Nanobody variants against a putative bacterial pterin-4-alpha-carbinolamine dehydratase

Target sequence: MPAISKLPDADVTRELATLDGWIREGDKITREYKFADFVTAFSFMAGAALAAEKMDHHPEWFNVYNKVRVHLTTHDAGGISAFDFQLARTMDTQARRLLG

Starting nanobody, numbered sequentially: EVQLVESGGGVVQPGGSLRLSCAASGFAVEDDIMYWYRQAAGIERELIAAIYIGGIIGYVDSVKGRFTISRDNSENTMYLQMNSLRAEDTGLYYCARVPIGGFGKRRRGYGEMSWGQGTLVTVSS

Folding the sequences together gives this model.
């Protein structure tokens, strides 16, 4: 298995400071998105799923109606890695197009 | 072999500008996450700016609005334009790379960050 480096806590803190709406929960970063309706939430999830599959890095997430709660972690690293922040930014970019 | 070579550091007065370059070899800058870090004397290296795959950019608050990160994929080089420099910006500036491997390509080398040697920026009267 390829090794993925866990980010030091200081780097996680600094990366989070460059994002809006994401918080650290233990070994994960978490955000809840709220969309106008279910169709929009599902459209977000569909686009995000394709991006996640392209980078071979997938979220833990739940959808209830117009809400999508996302947790990102890197199990192979035993915590939060640069891959989690890459996916978080990609998801934020896609969500912005749908929220606007 | 992965190499990162920073350049463009120097001595400037407060309010001045510098443009740092990070010339990369052994990988394509658009395929990986690229960072700028800085290190003041006696302090740990601190992340200040990032450019992610797809061109997504992040800055820490202390540099936002003053620094601009960019890259030129044809020259395989990342840049940091630093404006309105302050005394607290003094330090050794490093570029760094996290191997992701680009979307749609075989992922290479999960592993540690690669670092350059750093370029010194001194902001003084």
């Amino acid at each position: 298995m390829p090794a993925i480096s866990k980010l030091p806590d200081a780097d996680v803190t600094r990366e989070l400071a460059t994002l809006d709406g994401w918080i650290r929960e233990g070994d994960k970063i978490t955000r809840e998105y709220k969309f106008a309706d279910f169709v929009t939430a599902f459209s977000f999830m569909a686009g995000a799923a394709l991006a996640a599959e392209k980078m071979d890095h997938h979220p833990e997430w739940f959808n209830v109606y117009n809400k999508v709660r996302v947790h990102l972690t890197t199990h192979d690293a035993g915590g939060i890695s640069a891959f989690d922040f890459q996916l978080a930014r990609t998801m934020d970019t896609q969500a912005r197009r749908l929220l606007g | 072999e992965v190499q990162l070579v920073e350049s463009g550091g120097g001595v400037v007065q407060p309010g001045g500008s510098l443009r740092l370059s990070c010339a990369a070899s052994g990988f394509a800058v658009e395929d990986d996450i690229m960072y700028w870090y800085r290190q003041a004397a006696g302090i740990e290296r601190e992340l200040i700016a990032a450019i992610y795959i797809g061109g997504i950019i992040g800055y820490v608050d202390s540099v936002k609005g003053r620094f601009t990160i960019s890259r030129d994929n044809s020259e395989n080089t990342m840049y940091l334009q630093m404006n309105s420099l302050r005394a607290e910006d003094t330090g050794l500036y490093y570029c760094a790379r996290v191997p992701i491997g680009g979307f749609g390509k075989r992922r290479r080398g999960y592993g540690e960050m690669s670092w350059g040697q750093g370029t010194l920026v001194t902001v003084s009267s």

All structures and binding changes here are computed predictions, not lab measurements.

1. As a result of Y52Q, predicted affinity for the target drops. In the starting binder, Tyr52 of CDR2 hydrogen-bonds to target Glu15 and Arg89 and packs against Phe85, Gln86 and Arg89. The variant cannot be placed reliably. Glutamine can still hydrogen-bond, so it probably lacks the ring's reach and packing surface. The start remains the working design.

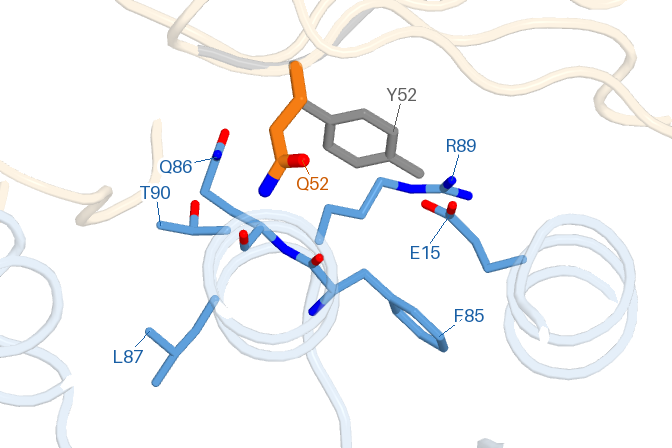
Y52Q laid onto the earlier pose, with the old side chain gray, the new one orange and target residues, including Glu15, Phe85 and Arg89, blue. The close-ups each come from a single predicted structure, whose polar contacts are dashed; the text counts only contacts that most of the models share.

2. The Y52D+Y110I variant loses predicted affinity, and its pose is uncertain. Aspartate puts a short, negative side chain where Tyr52 meets target Glu15, plausibly a poor match. The CDR3 ring that lies against target Pro2 and Ala3 goes too, so the blame cannot be divided.

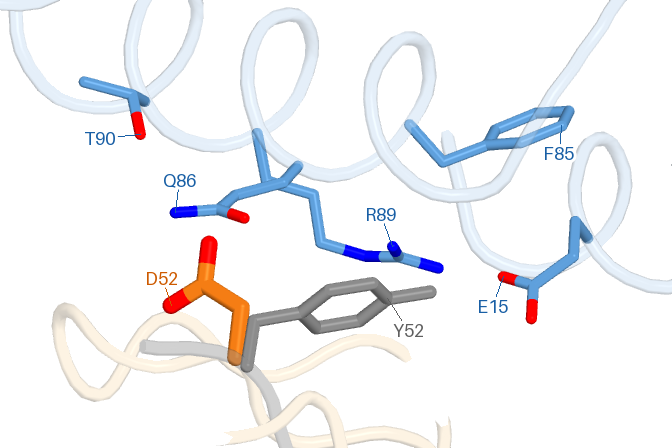
Y52D with target Glu15, Phe85, Gln86 and Arg89.

3. With I56Y+R107Y, modelled affinity falls. Binder Ile56 in CDR2 rests against target Arg89, while Arg107 in CDR3 forms a salt bridge with target Asp56. No dependable pose emerges, and either crowding at position 56 or the lost positive charge could be responsible.

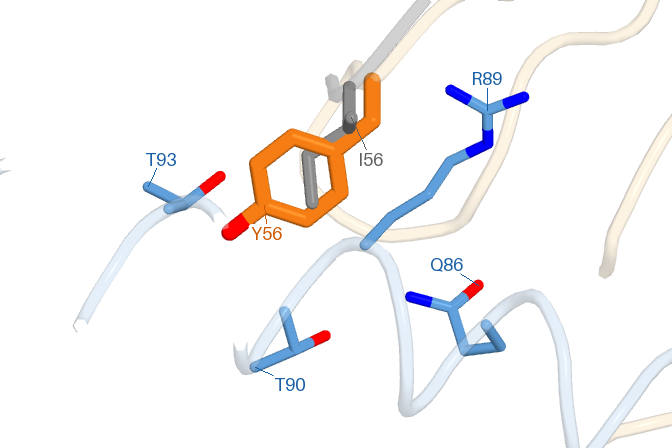
I56Y with target Gln86, Arg89, Thr90 and Thr93.

4. The binder bearing Y52E+P99M is predicted to engage the target less tightly than the working design, with no clear placement. Pro99 in CDR3 only grazes target Phe83. Replacing Tyr52 with an acid beside target Glu15 seems the likelier cause, though neither mutation is tested alone.

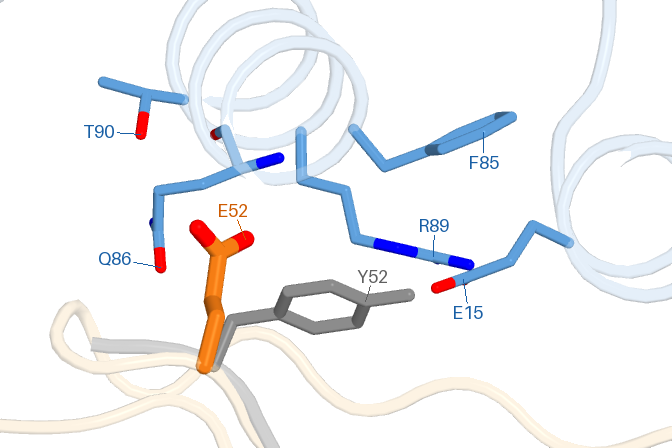
Y52E laid onto the earlier pose, near target Glu15, Phe85 and Arg89.

5. As a result of I100L+Y110D, little predicted affinity is gained or lost. In CDR3, Leu100 keeps the contact with target Phe83 and adds Gln86. Asp110 trades packing against target Pro2 and Ala3 for backbone hydrogen bonds with Ala3 and Ile4, while binder Arg106 picks up target Ile4, Asp56 and His57. These gains may offset the missing ring. Neither mutation is kept.

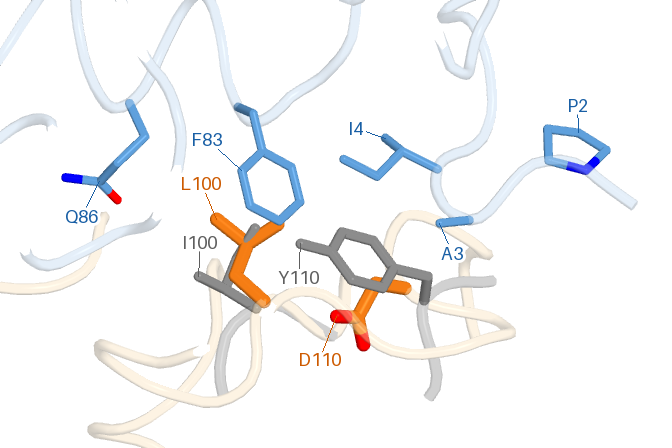
I100L+Y110D with target Pro2, Ala3, Ile4, Phe83 and Gln86.

6. The Y52D+Y110W variant loses computed affinity. Position 110 stays aromatic this time, yet the binder again finds no convincing pose. That points toward Asp52 as the shared problem, without clearing the bulkier tryptophan.

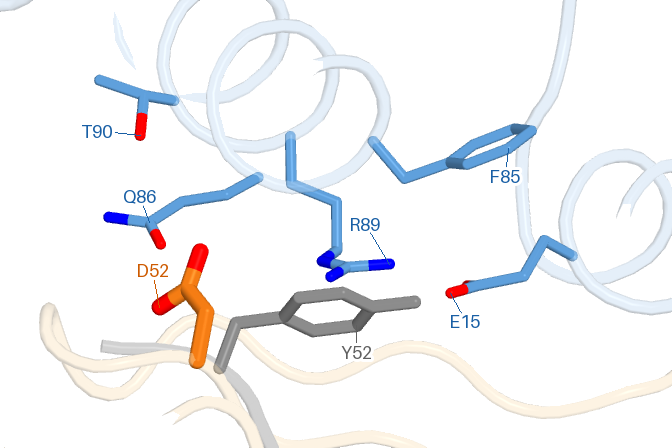
Y52D beside target Glu15, Gln86 and Arg89.

7. With Y52L+G111F, predicted affinity falls, and the binding geometry is unresolved. Leucine is hydrophobic but cannot make Tyr52's side-chain hydrogen bonds. In CDR3, Gly111 bonds through its backbone to target Ser5, an arrangement a large ring might disturb.

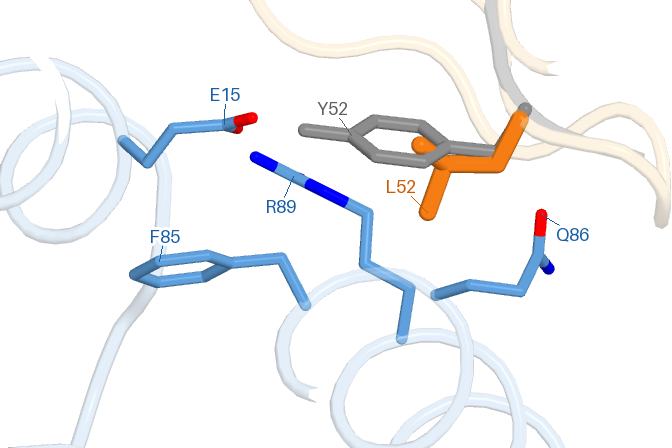
Y52L laid onto the earlier pose, near target Glu15, Phe85, Gln86 and Arg89.

8. The binder bearing G111D is expected to engage the target about as tightly as the working design. The backbone hydrogen bond to target Ser5 disappears, and Asp111 merely brushes Ala3 and Ser5. That bond therefore seems dispensable here. The mutation is not carried forward.

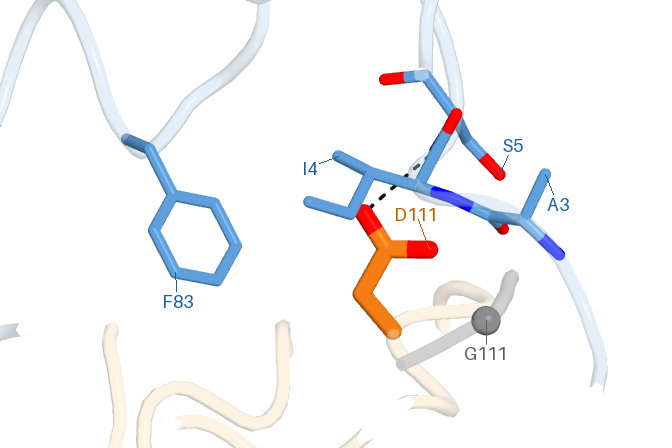
G111D with target Ala3, Ile4, Ser5 and Phe83.

9. As a result of Y52D+I53Q, predicted affinity declines. Binder Ile53 packs against target Gln86 and hydrogen-bonds to it through the backbone, so this variant alters two neighbours that grip the same helix. It has no trustworthy pose, and the outcome matches the other Tyr52 replacements, leaving the effect of Gln53 unknown.

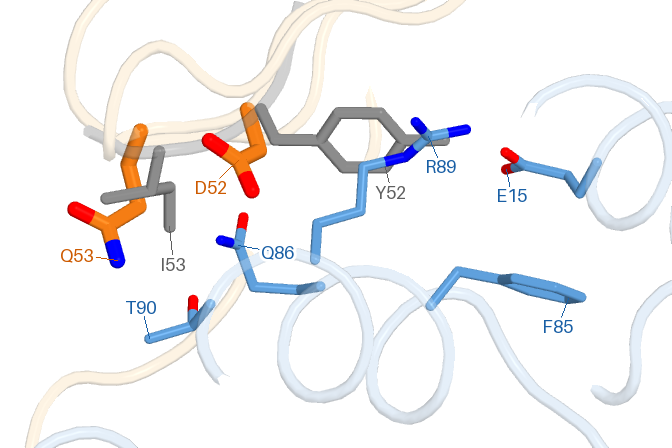
Y52D+I53Q laid onto the earlier pose, near target Glu15, Gln86 and Arg89.

10. The I33R+Y35F variant loses modelled affinity and cannot be positioned with confidence. In CDR1, Ile33 sits against target Ala82 and Tyr35 hydrogen-bonds to target Glu15. A long, charged arginine may suit that small nonpolar contact poorly, and phenylalanine lacks the bonding hydroxyl. Either could matter.

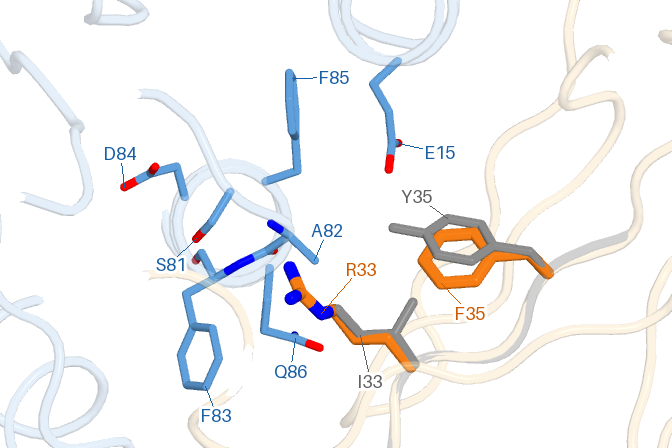
I33R+Y35F laid onto the earlier pose, near target Glu15, Ala82, Phe83 and Gln86.

11. With Y59W+P99G, predicted affinity rises sharply, and this becomes the working design. Before and after, position 59 in CDR2 only skims target Thr18, as position 99 does Phe83. The changes lie elsewhere in CDR3: Ile100 gains target Gln86, Phe103 gains target Glu53, and Arg106 forms a salt bridge with target Asp56, while Tyr110 leaves target Pro2. Swapping rigid proline for flexible glycine may let the loop settle differently, but neither mutation can be credited alone.

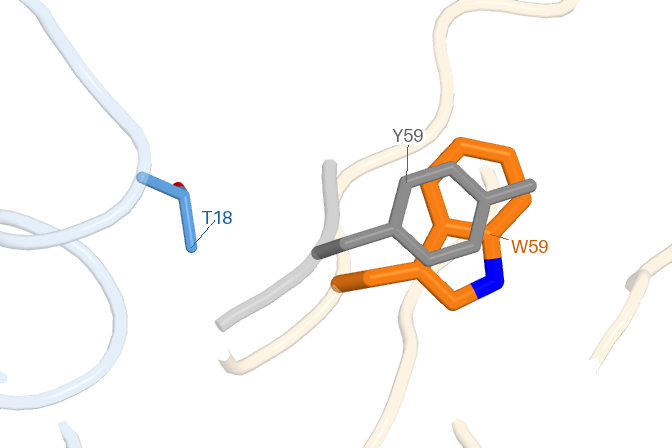
Y59W with target Thr18.

12. The binder bearing I53V+F103Y is predicted to engage the target more tightly than the working design, and replaces it. The smaller Val53 preserves both the packing and the backbone hydrogen bond with target Gln86. Tyr103 retains the packing and backbone pairing with target Lys54 but no longer lies against Glu53. These contacts do not explain the gain.

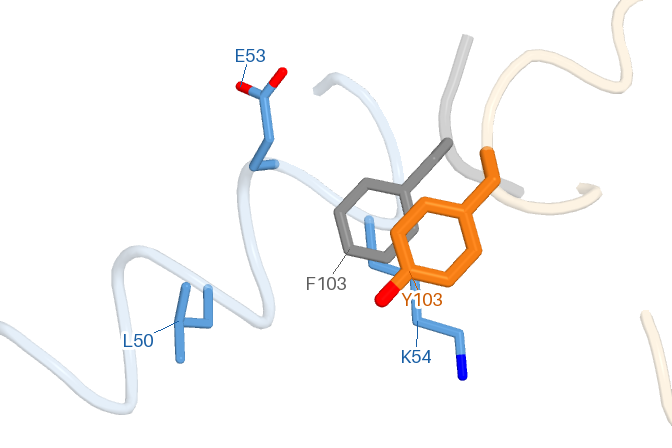
F103Y with target Leu50, Glu53 and Lys54.

13. As a result of Y103R+Y110S, a great deal of predicted affinity is lost. Arg103 makes no lasting contact where tyrosine holds target Lys54, perhaps because like charges repel. Tyr110, by now packed against target Ile4 and Phe83, becomes a serine that scarcely reaches them. Binder Gly111 also loses its bond to target Ser5, and binder Glu112 its contact with Pro2. Removing both rings apparently loosens CDR3, and the tyrosines stay.

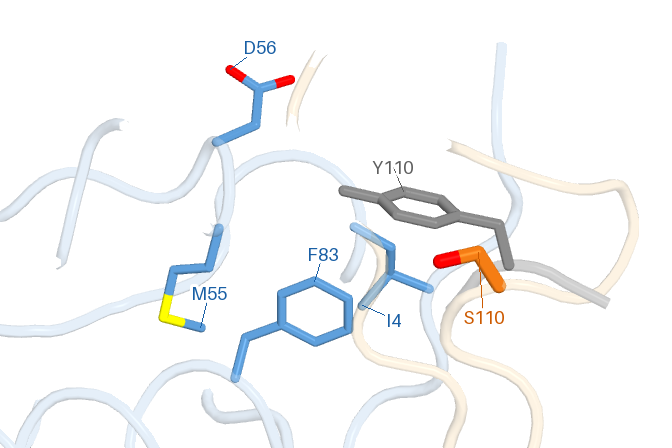
Y110S with target Ile4, Met55, Asp56 and Phe83.

14. The W59L variant gains predicted affinity and becomes the working design. Leucine, like tryptophan, hardly meets target Thr18, and binder Glu112 loses its contact with target Pro2. The gain belongs to this one mutation, although the contacts offer no reason for it.

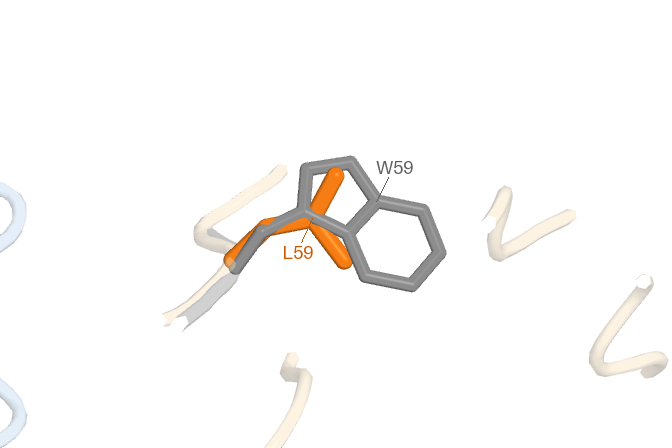
W59L, with no target residue close enough to be drawn.

15. With V98F+Y103P, computed affinity stays about where it was. In CDR3, Phe98 adds target Phe83 to valine's contact with Ala82. Pro103, which has no backbone NH, loses the hydrogen bond and most of the contact with target Lys54, and binder Tyr110 comes off target Ile4. Gains and losses may cancel, and the working design is unchanged.

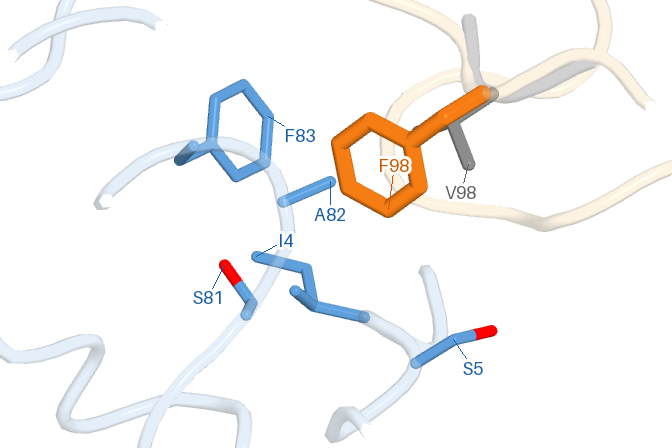
V98F with target Ile4, Ser5, Ala82 and Phe83.

16. The binder bearing G58F+L59Y is predicted to engage the target less tightly than the working design. Gly58 in CDR2 only grazes target Arg89, whereas Phe58 presses against Glu15, Thr18 and Arg89; Tyr59 remains peripheral. However, binder Tyr52 loses its hydrogen bond to target Arg89, and binder Leu47 its contact with Arg14. The new ring may disrupt more useful interactions than it adds, and giving up Leu59 may also cost something. Both mutations are dropped.

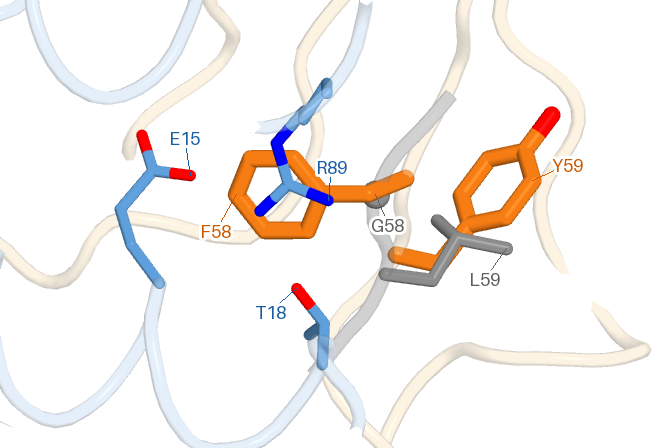
G58F+L59Y with target Glu15, Thr18 and Arg89.

The best design overall is variant 14, which carries I53V+Y59L+P99G+F103Y and has a confidently modelled interface with far better predicted binding than the start.

Final sequence: EVQLVESGGGVVQPGGSLRLSCAASGFAVEDDIMYWYRQAAGIERELIAAIYVGGIIGLVDSVKGRFTISRDNSENTMYLQMNSLRAEDTGLYYCARVGIGGYGKRRRGYGEMSWGQGTLVTVSS

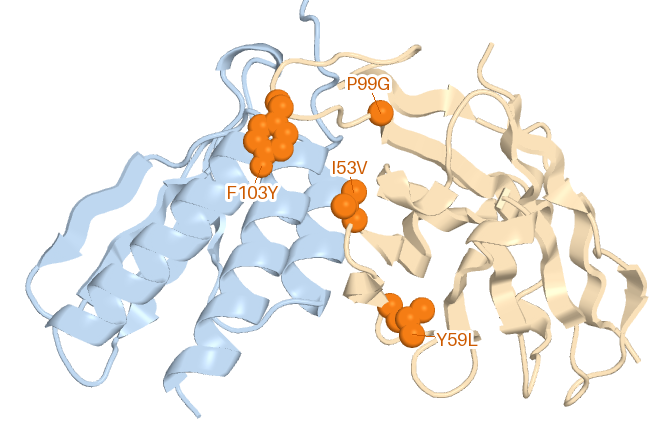
The final complex, with the target pale blue, the binder pale orange and side chains that differ from the start as orange spheres.

The predictions favor a binder with tyrosine at position 52, where a single side chain packs against target Phe85, Gln86 and Arg89 and hydrogen-bonds to Glu15 and Arg89. Around it, the binder's aliphatic Ile33, Val53, Ile56, Val98 and Ile100 cover the target helix from Ala82 to Arg89. Framework residues Tyr37, Glu46, Leu47 and Val60 meet target Asp11, Arg14 and Glu15, though none is varied here.

In CDR3, the favored combination is a flexible Gly99 with Tyr103 against target Lys54 and Tyr110 against target Ile4 and Phe83. Each ring can be replaced in a variant that gains contacts nearby, but exchanging them together for arginine and serine is strongly disfavored. At binder position 59, leucine is preferred to tryptophan despite minimal contact. Replacing Tyr52 is the most consistent thing to avoid. On weaker evidence from paired mutations, the predictions also disfavor large rings at binder positions 56 and 58, and arginine at 33.